We are designing a binder against threonylcarbamoyl-AMP synthase from Bacillota.

Target sequence: MKYRHYAPKAPVTVVRGEPEKTAEYIKDRLGKNTGIICFEEFADMFPGHAVESIGRSDDKETQARRVFDALRSFDSKDVTEIFAQCPDETGIGFATANRLKKAAGFHIIDLEI
Starting binder sequence: NEEDELSEDFIEIYRVLREMFQTHPNREDLEDIREMIEELMEEINFNEREKRFLRRLLRMIGERLEQ

Folding the sequences together gives this model.
Amino acid sequence: MKYRHYAPKAPVTVVRGEPEKTAEYIKDRLGKNTGIICFEEFADMFPGHAVESIGRSDDKETQARRVFDALRSFDSKDVTEIFAQCPDETGIGFATANRLKKAAGFHIIDLEI
Amino acid sequence: NEEDELSEDFIEIYRVLREMFQTHPNREDLEDIREMIEELMEEINFNEREKRFLRRLLRMIGERLEQ
């Protein structure tokens, strides 16, 4: 494979931390054409922006199943950057989070340091 | 070496991985699923029975990728 992993054309930033805090961080940093990959309970926080929900913050199964399609969805949208909430990194969520981090080229904002 | 039970955490992980394998037939996704399994096996200390399930799934993915 020519590329290490599929990544959207727009740059992706992963935001690690408590779901409410990461959603607020993203909302405070919205640009003109920001896309968002977020947990379901925060999907209404970003009016006017392209939003892809990966399920509830406590539903790691749904997050894992949706992460591939969520990343691909932005190629058909007019976005200049993407922020993604990071799954809880235990169990299957470890693998889901790694997939997001790879798509972001490891551009990570960690709110818990 | 006992007949260890499959942990509840493993059962959920495996169910998700099996569903992803069955519903994502394209090559790029299958390669990503394989990598997810490999990363999980490196991170989580699965027992031998659990590892056998995951190795079987890895073989199934590998066979599909060779088609």

Everything here, structures and effects alike, is computed by a structure prediction model, not measured, and may not reflect real binding.

## Variant 1: positions 28, 33 and 39

Our first variant carries three substitutions on the binder's second helix: p.Glu28Lys, p.Ile33Phe and p.Glu39Tyr. In the parent, Glu28 only grazes the target's Tyr6 and Arg72, Ile33 rests against the target's Phe68, and Glu39 forms a salt bridge with the target's Lys102.

Together, the three are computed to be strongly unfavorable, so the parent stays as it is. Lys28 now sits against Arg72, Phe33 has no lasting contact, and Tyr39 touches Asn98 and Lys102, with a hydrogen bond to Asn98. A likely contributor is charge: Lys28 brings a positive side chain to a positive Arg72, while Tyr39 gives up the salt bridge. We cannot divide the blame among the three.

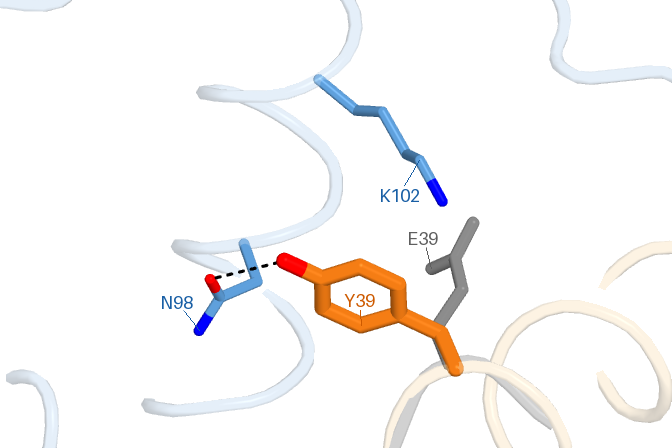
p.Glu39Tyr, with the old binder laid onto the new pose: old side chain gray, new one orange, and the target's Asn98 and Lys102 blue. Here and below, any dashes link polar atoms that lie close in one sampled model; a bond that most other predictions lack is treated as absent in the text.

## Variant 2: position 40

Next comes a single substitution, p.Leu40Arg, also on the second helix. The parent's Leu40 lies against the target's Ile92 and Ala95, a small greasy patch.

This one is computed to be strongly unfavorable, and the parent is kept. The model no longer places the binder with any confidence, so there are no new contacts to interpret. The probable reason is polarity: a charged arginine is a poor replacement for leucine beside isoleucine and alanine.

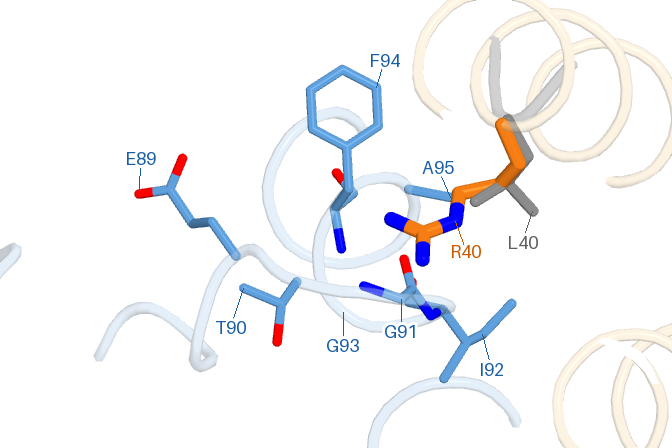
p.Leu40Arg, with the variant laid onto the earlier design's pose, near the target's Glu89, Thr90, Gly91, Ile92, Gly93, Phe94 and Ala95.

## Variant 3: position 17

Now we move to the first helix for p.Leu17Phe. Leu17 in the parent touches the target's Ile92.

The substitution is computed to be neither favorable nor unfavorable to any clear degree, and the parent carries on unchanged. Phe17 keeps the contact with Ile92. Around it, the binder's Val16 gains Arg65 and Ile44 gains Gly91, while Ile13 loses Gly91. Both leucine and phenylalanine are hydrophobic, which probably explains why the swap is tolerated.

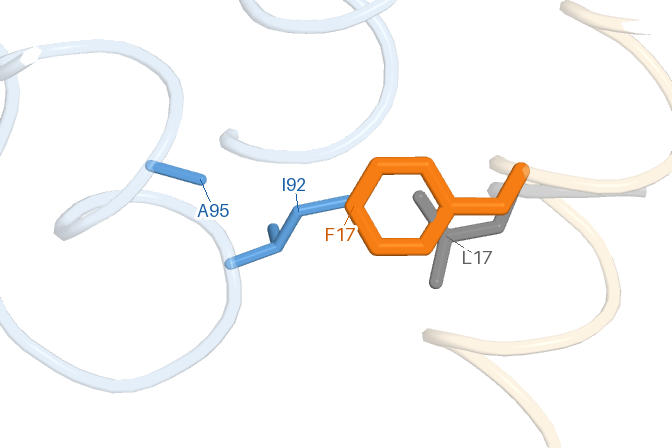
p.Leu17Phe beside the target's Ile92 and Ala95.

## Variant 4: positions 12 and 39

This variant pairs p.Glu12Tyr on the first helix with p.Glu39Ile on the second. The parent's Glu12 sits near the target's Glu61, two negative charges close together. Glu39 still holds its salt bridge to the target's Lys102.

The pair is computed to be strongly unfavorable, so neither substitution goes forward. Tyr12 actually looks well placed, touching Glu61 and hydrogen-bonding to its backbone. Ile39, however, touches Asn98 and has no salt bridge with Lys102. Losing that charge pairing may be what hurts, though the two substitutions were never separated.

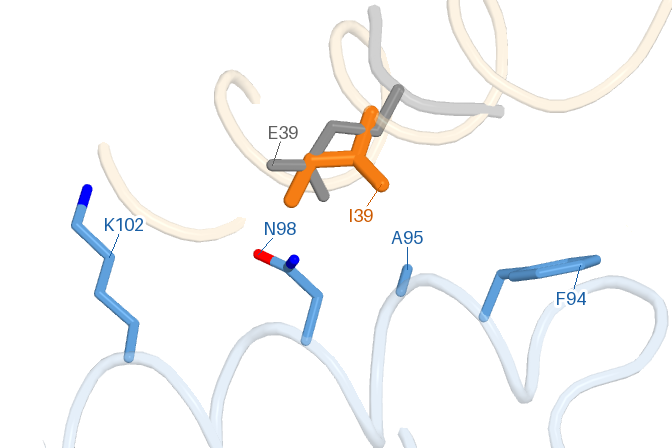
p.Glu39Ile near the target's Phe94, Ala95, Asn98 and Lys102.

## Variant 5: positions 28 and 39

Here we have two conservative substitutions, p.Glu28Asp and p.Glu39Asp. Each keeps its negative charge and shortens the side chain. Glu28 grazes Tyr6 and Arg72 on the target; Glu39 pairs with Lys102.

Together they are computed to be favorable, by a plain margin, and this variant becomes the new parent. Asp28 has no lasting contact. Asp39 keeps the salt bridge to Lys102 and adds a hydrogen bond to Asn98, while the binder's Leu40 loses its touch on Ile92. The extra polar contact at position 39 is a reasonable explanation, but Asp28 came along with it and may share the credit.

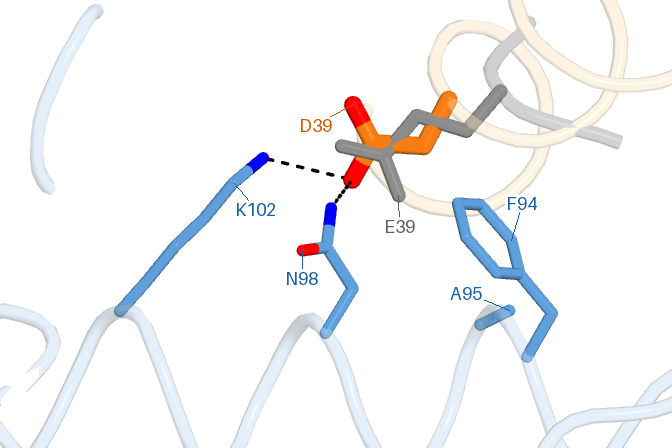
p.Glu39Asp near the target's Phe94, Ala95, Asn98 and Lys102.

## Variant 6: position 24

Position 24 lies in the loop between the binder's two helices, and the substitution is p.His24Phe. His24 makes only light contact with the target's Arg65 and Phe68.

The change is computed to be unfavorable, though not among the most severe, and the parent stays. Phe24 finds no lasting contact, not even with Phe68, and the binder's Glu35 loses its hydrogen bond to the target's His5. One plausible reading is that a bulky, greasy ring gains nothing here if it has no partner.

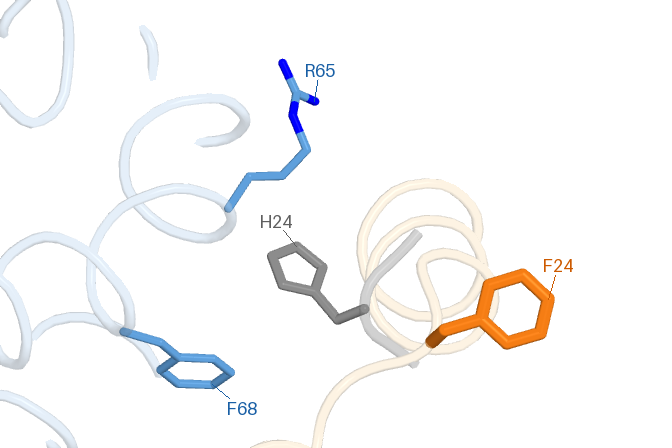
p.His24Phe near the target's Arg65 and Phe68.

## Variant 7: positions 31, 35 and 43

Three second-helix substitutions arrive together: p.Glu31Arg, p.Glu35Asn and p.Glu43Asp. Glu31 has no lasting contact with the target. Glu35 is busy, with a hydrogen bond to His5 and a salt bridge to Lys102. Glu43 lies against Phe94.

The trio is computed to be strongly unfavorable, and the parent is retained. Arg31 still touches nothing. Asn35 now meets the target's Tyr3 and loses both His5 and Lys102. Asp43 stays on Phe94 and even gains a hydrogen bond to Asn98. The likeliest weak point is Asn35, which has no charge to offer Lys102, but that remains an inference from a combined change.

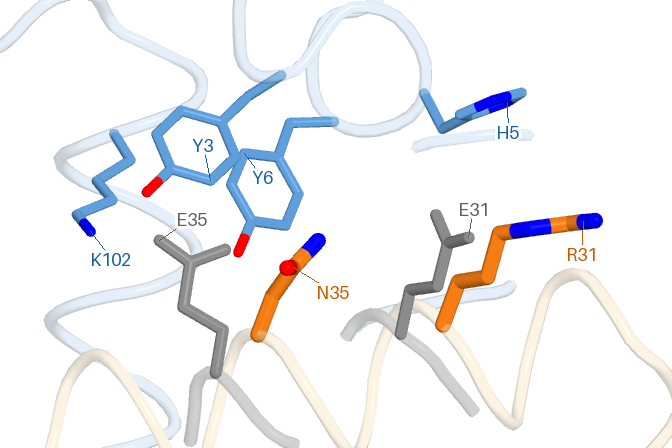
p.Glu35Asn and p.Glu31Arg near the target's Tyr3, His5, Tyr6 and Lys102.

## Variant 8: positions 29, 40 and 43

The next three are p.Asp29Tyr, p.Leu40Trp and p.Glu43Leu, all on the second helix. Asp29 touches the target's Phe68 and forms a salt bridge with Arg72, despite having the negative Asp69 nearby. Leu40 rests on Ala95, and Glu43 on Phe94.

As a set they are computed to be strongly unfavorable, and the parent does not change. The predicted placement is too uncertain to read any contacts from it. Tyrosine cannot replace aspartate's charge opposite Arg72, which may matter, but the set does not tell us which substitution does the damage.

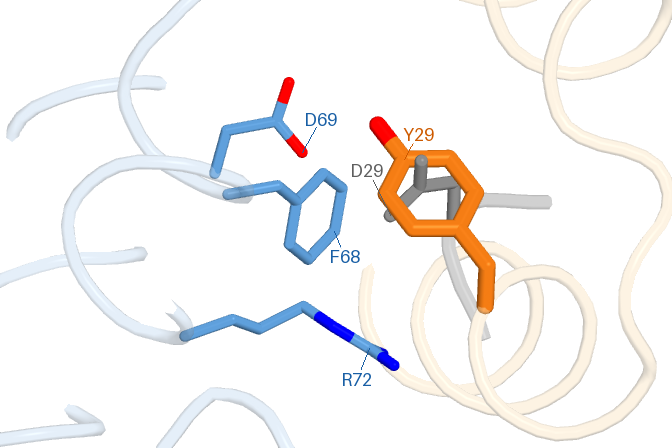
p.Asp29Tyr near the target's Phe68, Asp69 and Arg72.

## Variant 9: position 43

Position 43 now gets a substitution of its own, p.Glu43Thr. The parent's Glu43 lies against the target's Phe94.

By itself this is computed to be strongly unfavorable, so Glu43 remains. Thr43 still touches Phe94. Elsewhere, the binder's Asp39 loses its hydrogen bond to Asn98, while Asp32 gains a salt bridge with Arg72. These contacts do not fully explain so large an effect; threonine's shorter, uncharged side chain may simply suit this spot less well.

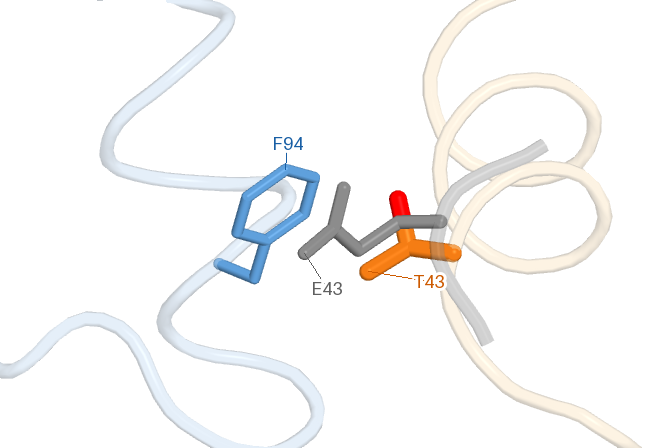
p.Glu43Thr beside the target's Phe94.

## Variant 10: positions 33 and 35

This variant combines p.Ile33Arg and p.Glu35Leu. Ile33 sits on the target's Phe68, while Glu35 engages His5 and Lys102.

The combination is computed to be unfavorable, and we return to the parent. The binder shifts in its predicted pose. Arg33 ends up close to the target's Arg65, and Leu35 touches Lys2 and Phe68 but has no salt bridge. Charge offers a simple explanation for both: one substitution puts positive near positive, and the other removes the negative partner of Lys102.

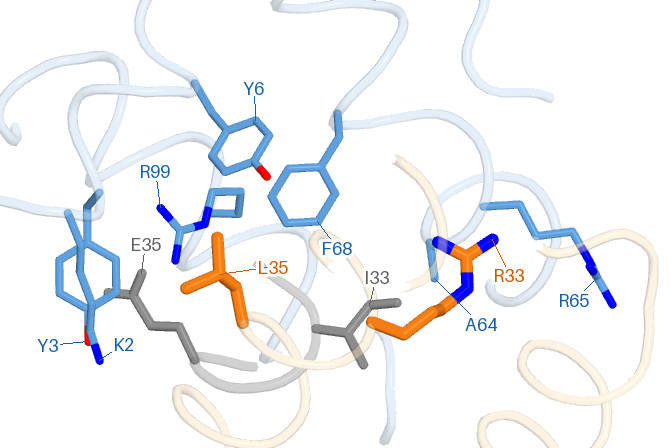
p.Glu35Leu and p.Ile33Arg near the target's Lys2, Tyr3, Tyr6, Ala64, Arg65, Phe68 and Arg99.

## Variant 11: positions 19 and 40

Here p.Glu19Asp on the first helix joins p.Leu40Ala on the second. Glu19 forms a salt bridge with the target's Arg65, with Glu61 also nearby. Leu40 touches Ala95.

The pair is computed to be strongly unfavorable, and the parent stands. Asp19 keeps its salt bridge to Arg65, but Ala40 has no lasting contact. On the first helix, Ile13 loses Gly91 and Leu17 loses Ile92. Alanine is probably too small to fill leucine's place, although this variant alone cannot prove it.

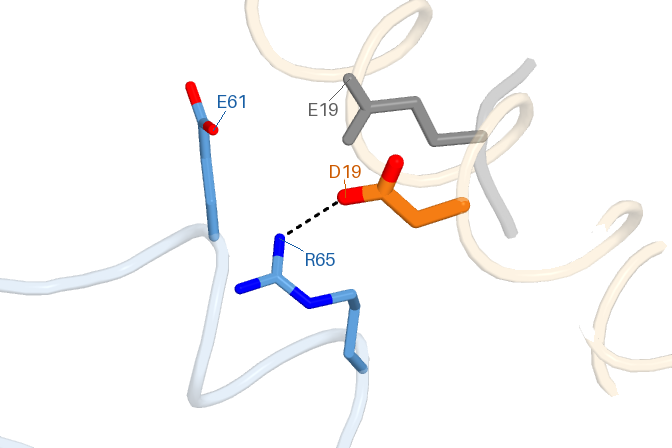
p.Glu19Asp near the target's Glu61 and Arg65.

## Variant 12: positions 20, 35 and 40

Three more substitutions: p.Met20Val, p.Glu35Arg and p.Leu40Met. Met20, on the first helix, covers the target's Ala64, Arg65 and Phe68. Glu35 holds His5 and Lys102, and Leu40 holds Ala95.

Together they are computed to be strongly unfavorable, and none is kept. Again, the model settles on no trustworthy placement. Arg35 is the obvious suspect, since it swaps a negative charge for a positive one opposite Lys102, but the other two cannot be cleared.

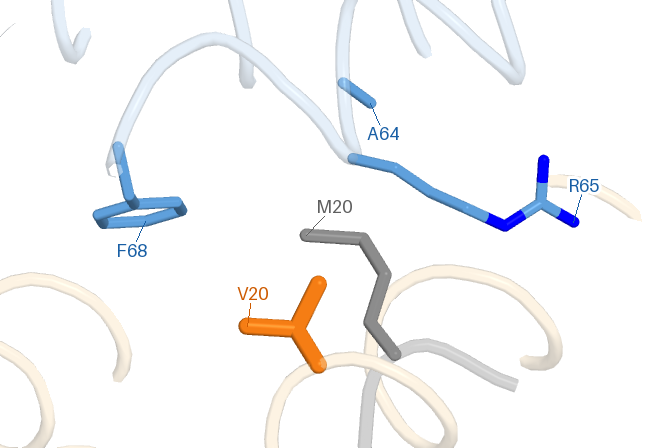
p.Met20Val near the target's Ala64, Arg65 and Phe68.

## Variant 13: position 39

We come back to position 39 with p.Asp39Asn. The parent's Asp39 hydrogen-bonds to the target's Asn98 and forms a salt bridge with Lys102.

This small substitution is computed to be strongly unfavorable, and Asp39 is kept. Asn39 merely brushes Phe94, Asn98 and Lys102. Because asparagine is close to aspartate in size, the missing negative charge is the likely cause.

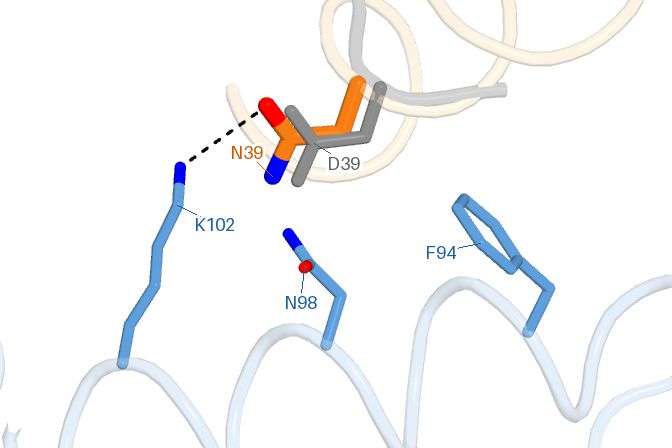
p.Asp39Asn near the target's Phe94, Asn98 and Lys102.

## Variant 14: position 32

At position 32 the substitution is p.Asp32Ser. Asp32 touches the target's Phe68 and Arg99, and forms a salt bridge with Arg99.

It is computed to be favorable, again by a plain margin, and Ser32 enters the new parent. The serine still touches Phe68 and replaces the salt bridge with a hydrogen bond to Arg99. The contacts do not explain why this should be better, only that a small polar side chain can serve here without a charge.

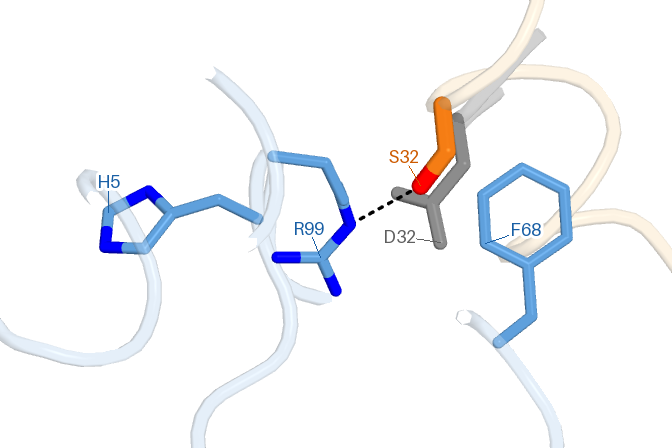
p.Asp32Ser near the target's His5, Phe68 and Arg99.

## Variant 15: position 19

Now p.Glu19Asp is tried alone. In the parent, Glu19 forms a salt bridge with the target's Arg65.

The effect is computed to be roughly neutral, so the parent keeps Glu19. Asp19 preserves the salt bridge and again lies close to the negative Glu61. Equal charge probably accounts for the similar outcome.

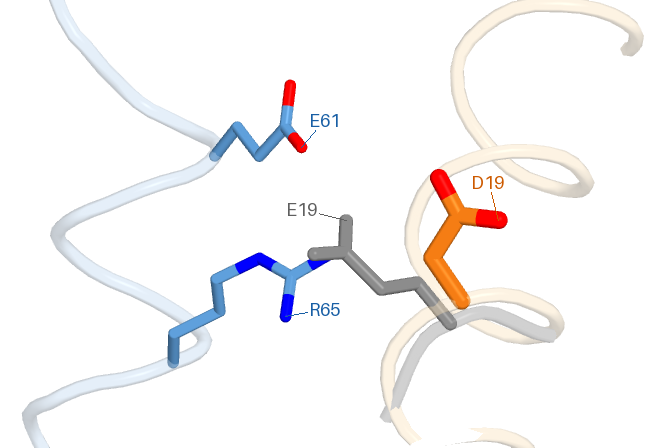
p.Glu19Asp near the target's Glu61 and Arg65, as a single substitution.

## Variant 16: positions 12, 19 and 43

This variant brings together p.Glu12Arg, p.Glu19Asp and p.Glu43Lys. The parent's Glu12 has no lasting contact, Glu19 pairs with the target's Arg65, and Glu43 lies against Phe94.

The three are jointly computed to be favorable, by a plain margin, and they become part of the parent. Arg12 brushes Glu61, Asp19 keeps Arg65, and Lys43 stays on Phe94. The binder's Leu40 regains Ile92, though Arg15 loses a salt bridge with Glu61. Arginine near Glu61 is a better charge match than glutamate, which may help, but the gain belongs to the set.

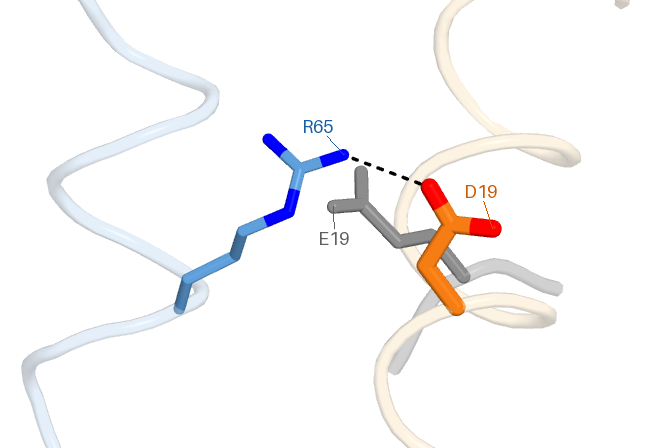
p.Glu19Asp beside the target's Arg65, in the variant with three substitutions.

## The final design

That last variant is the best overall. Relative to the start it carries p.Glu12Arg, p.Glu19Asp, p.Glu28Asp, p.Asp32Ser, p.Glu39Asp and p.Glu43Lys, and it is computed to be strongly favorable by comparison, with a confidently predicted interface.

Final binder sequence: NEEDELSEDFIRIYRVLRDMFQTHPNRDDLESIREMIEDLMEKINFNEREKRFLRRLLRMIGERLEQ

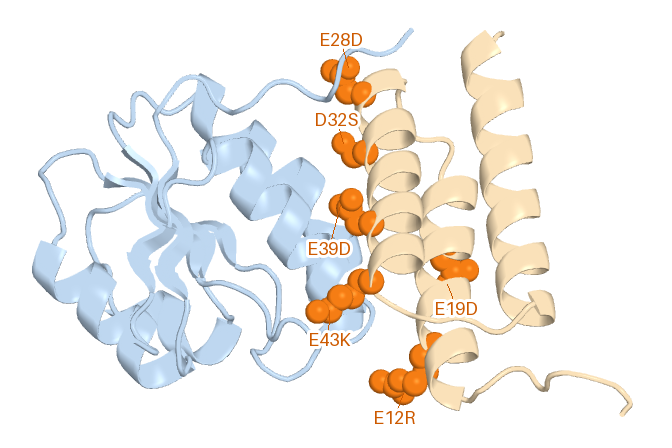
The whole final complex, with the target pale blue, the binder pale orange, and the side chains that differ from the start as orange spheres.

## What this target wants from a binder

The predictions favor a greasy core flanked by well-placed charges. On the binder, Ile13, Val16 and Leu17 meet the target's Ile92, while Met20, Ile33 and Met36 gather around Phe68. Position 17 accepts leucine or phenylalanine. Position 40 favors leucine against Ile92 and Ala95: arginine fails alone, and alanine, tryptophan and methionine fail only in company.

Position 39 gives the clearest lesson. It wants a negative charge for Lys102, and the shorter aspartate looks preferable to glutamate. Asparagine fails alone; tyrosine and isoleucine fail within combinations. Glutamate at position 35 also faces Lys102, and every variant that replaces it does worse, though always alongside other changes. Asp29 pairs with Arg72, and either acid serves at position 19 opposite Arg65.

Position 32 suits a small polar serine beside Phe68 and Arg99. At position 43, by Phe94, glutamate and lysine both appear in good designs, whereas threonine is costly. Arginine at position 12, near Glu61, is promising but untested alone.

What to avoid, on these predictions, is positive charge facing Arg65, Arg72 or Lys102, loss of the acid at position 39, and a charged side chain in the greasy patch at position 40.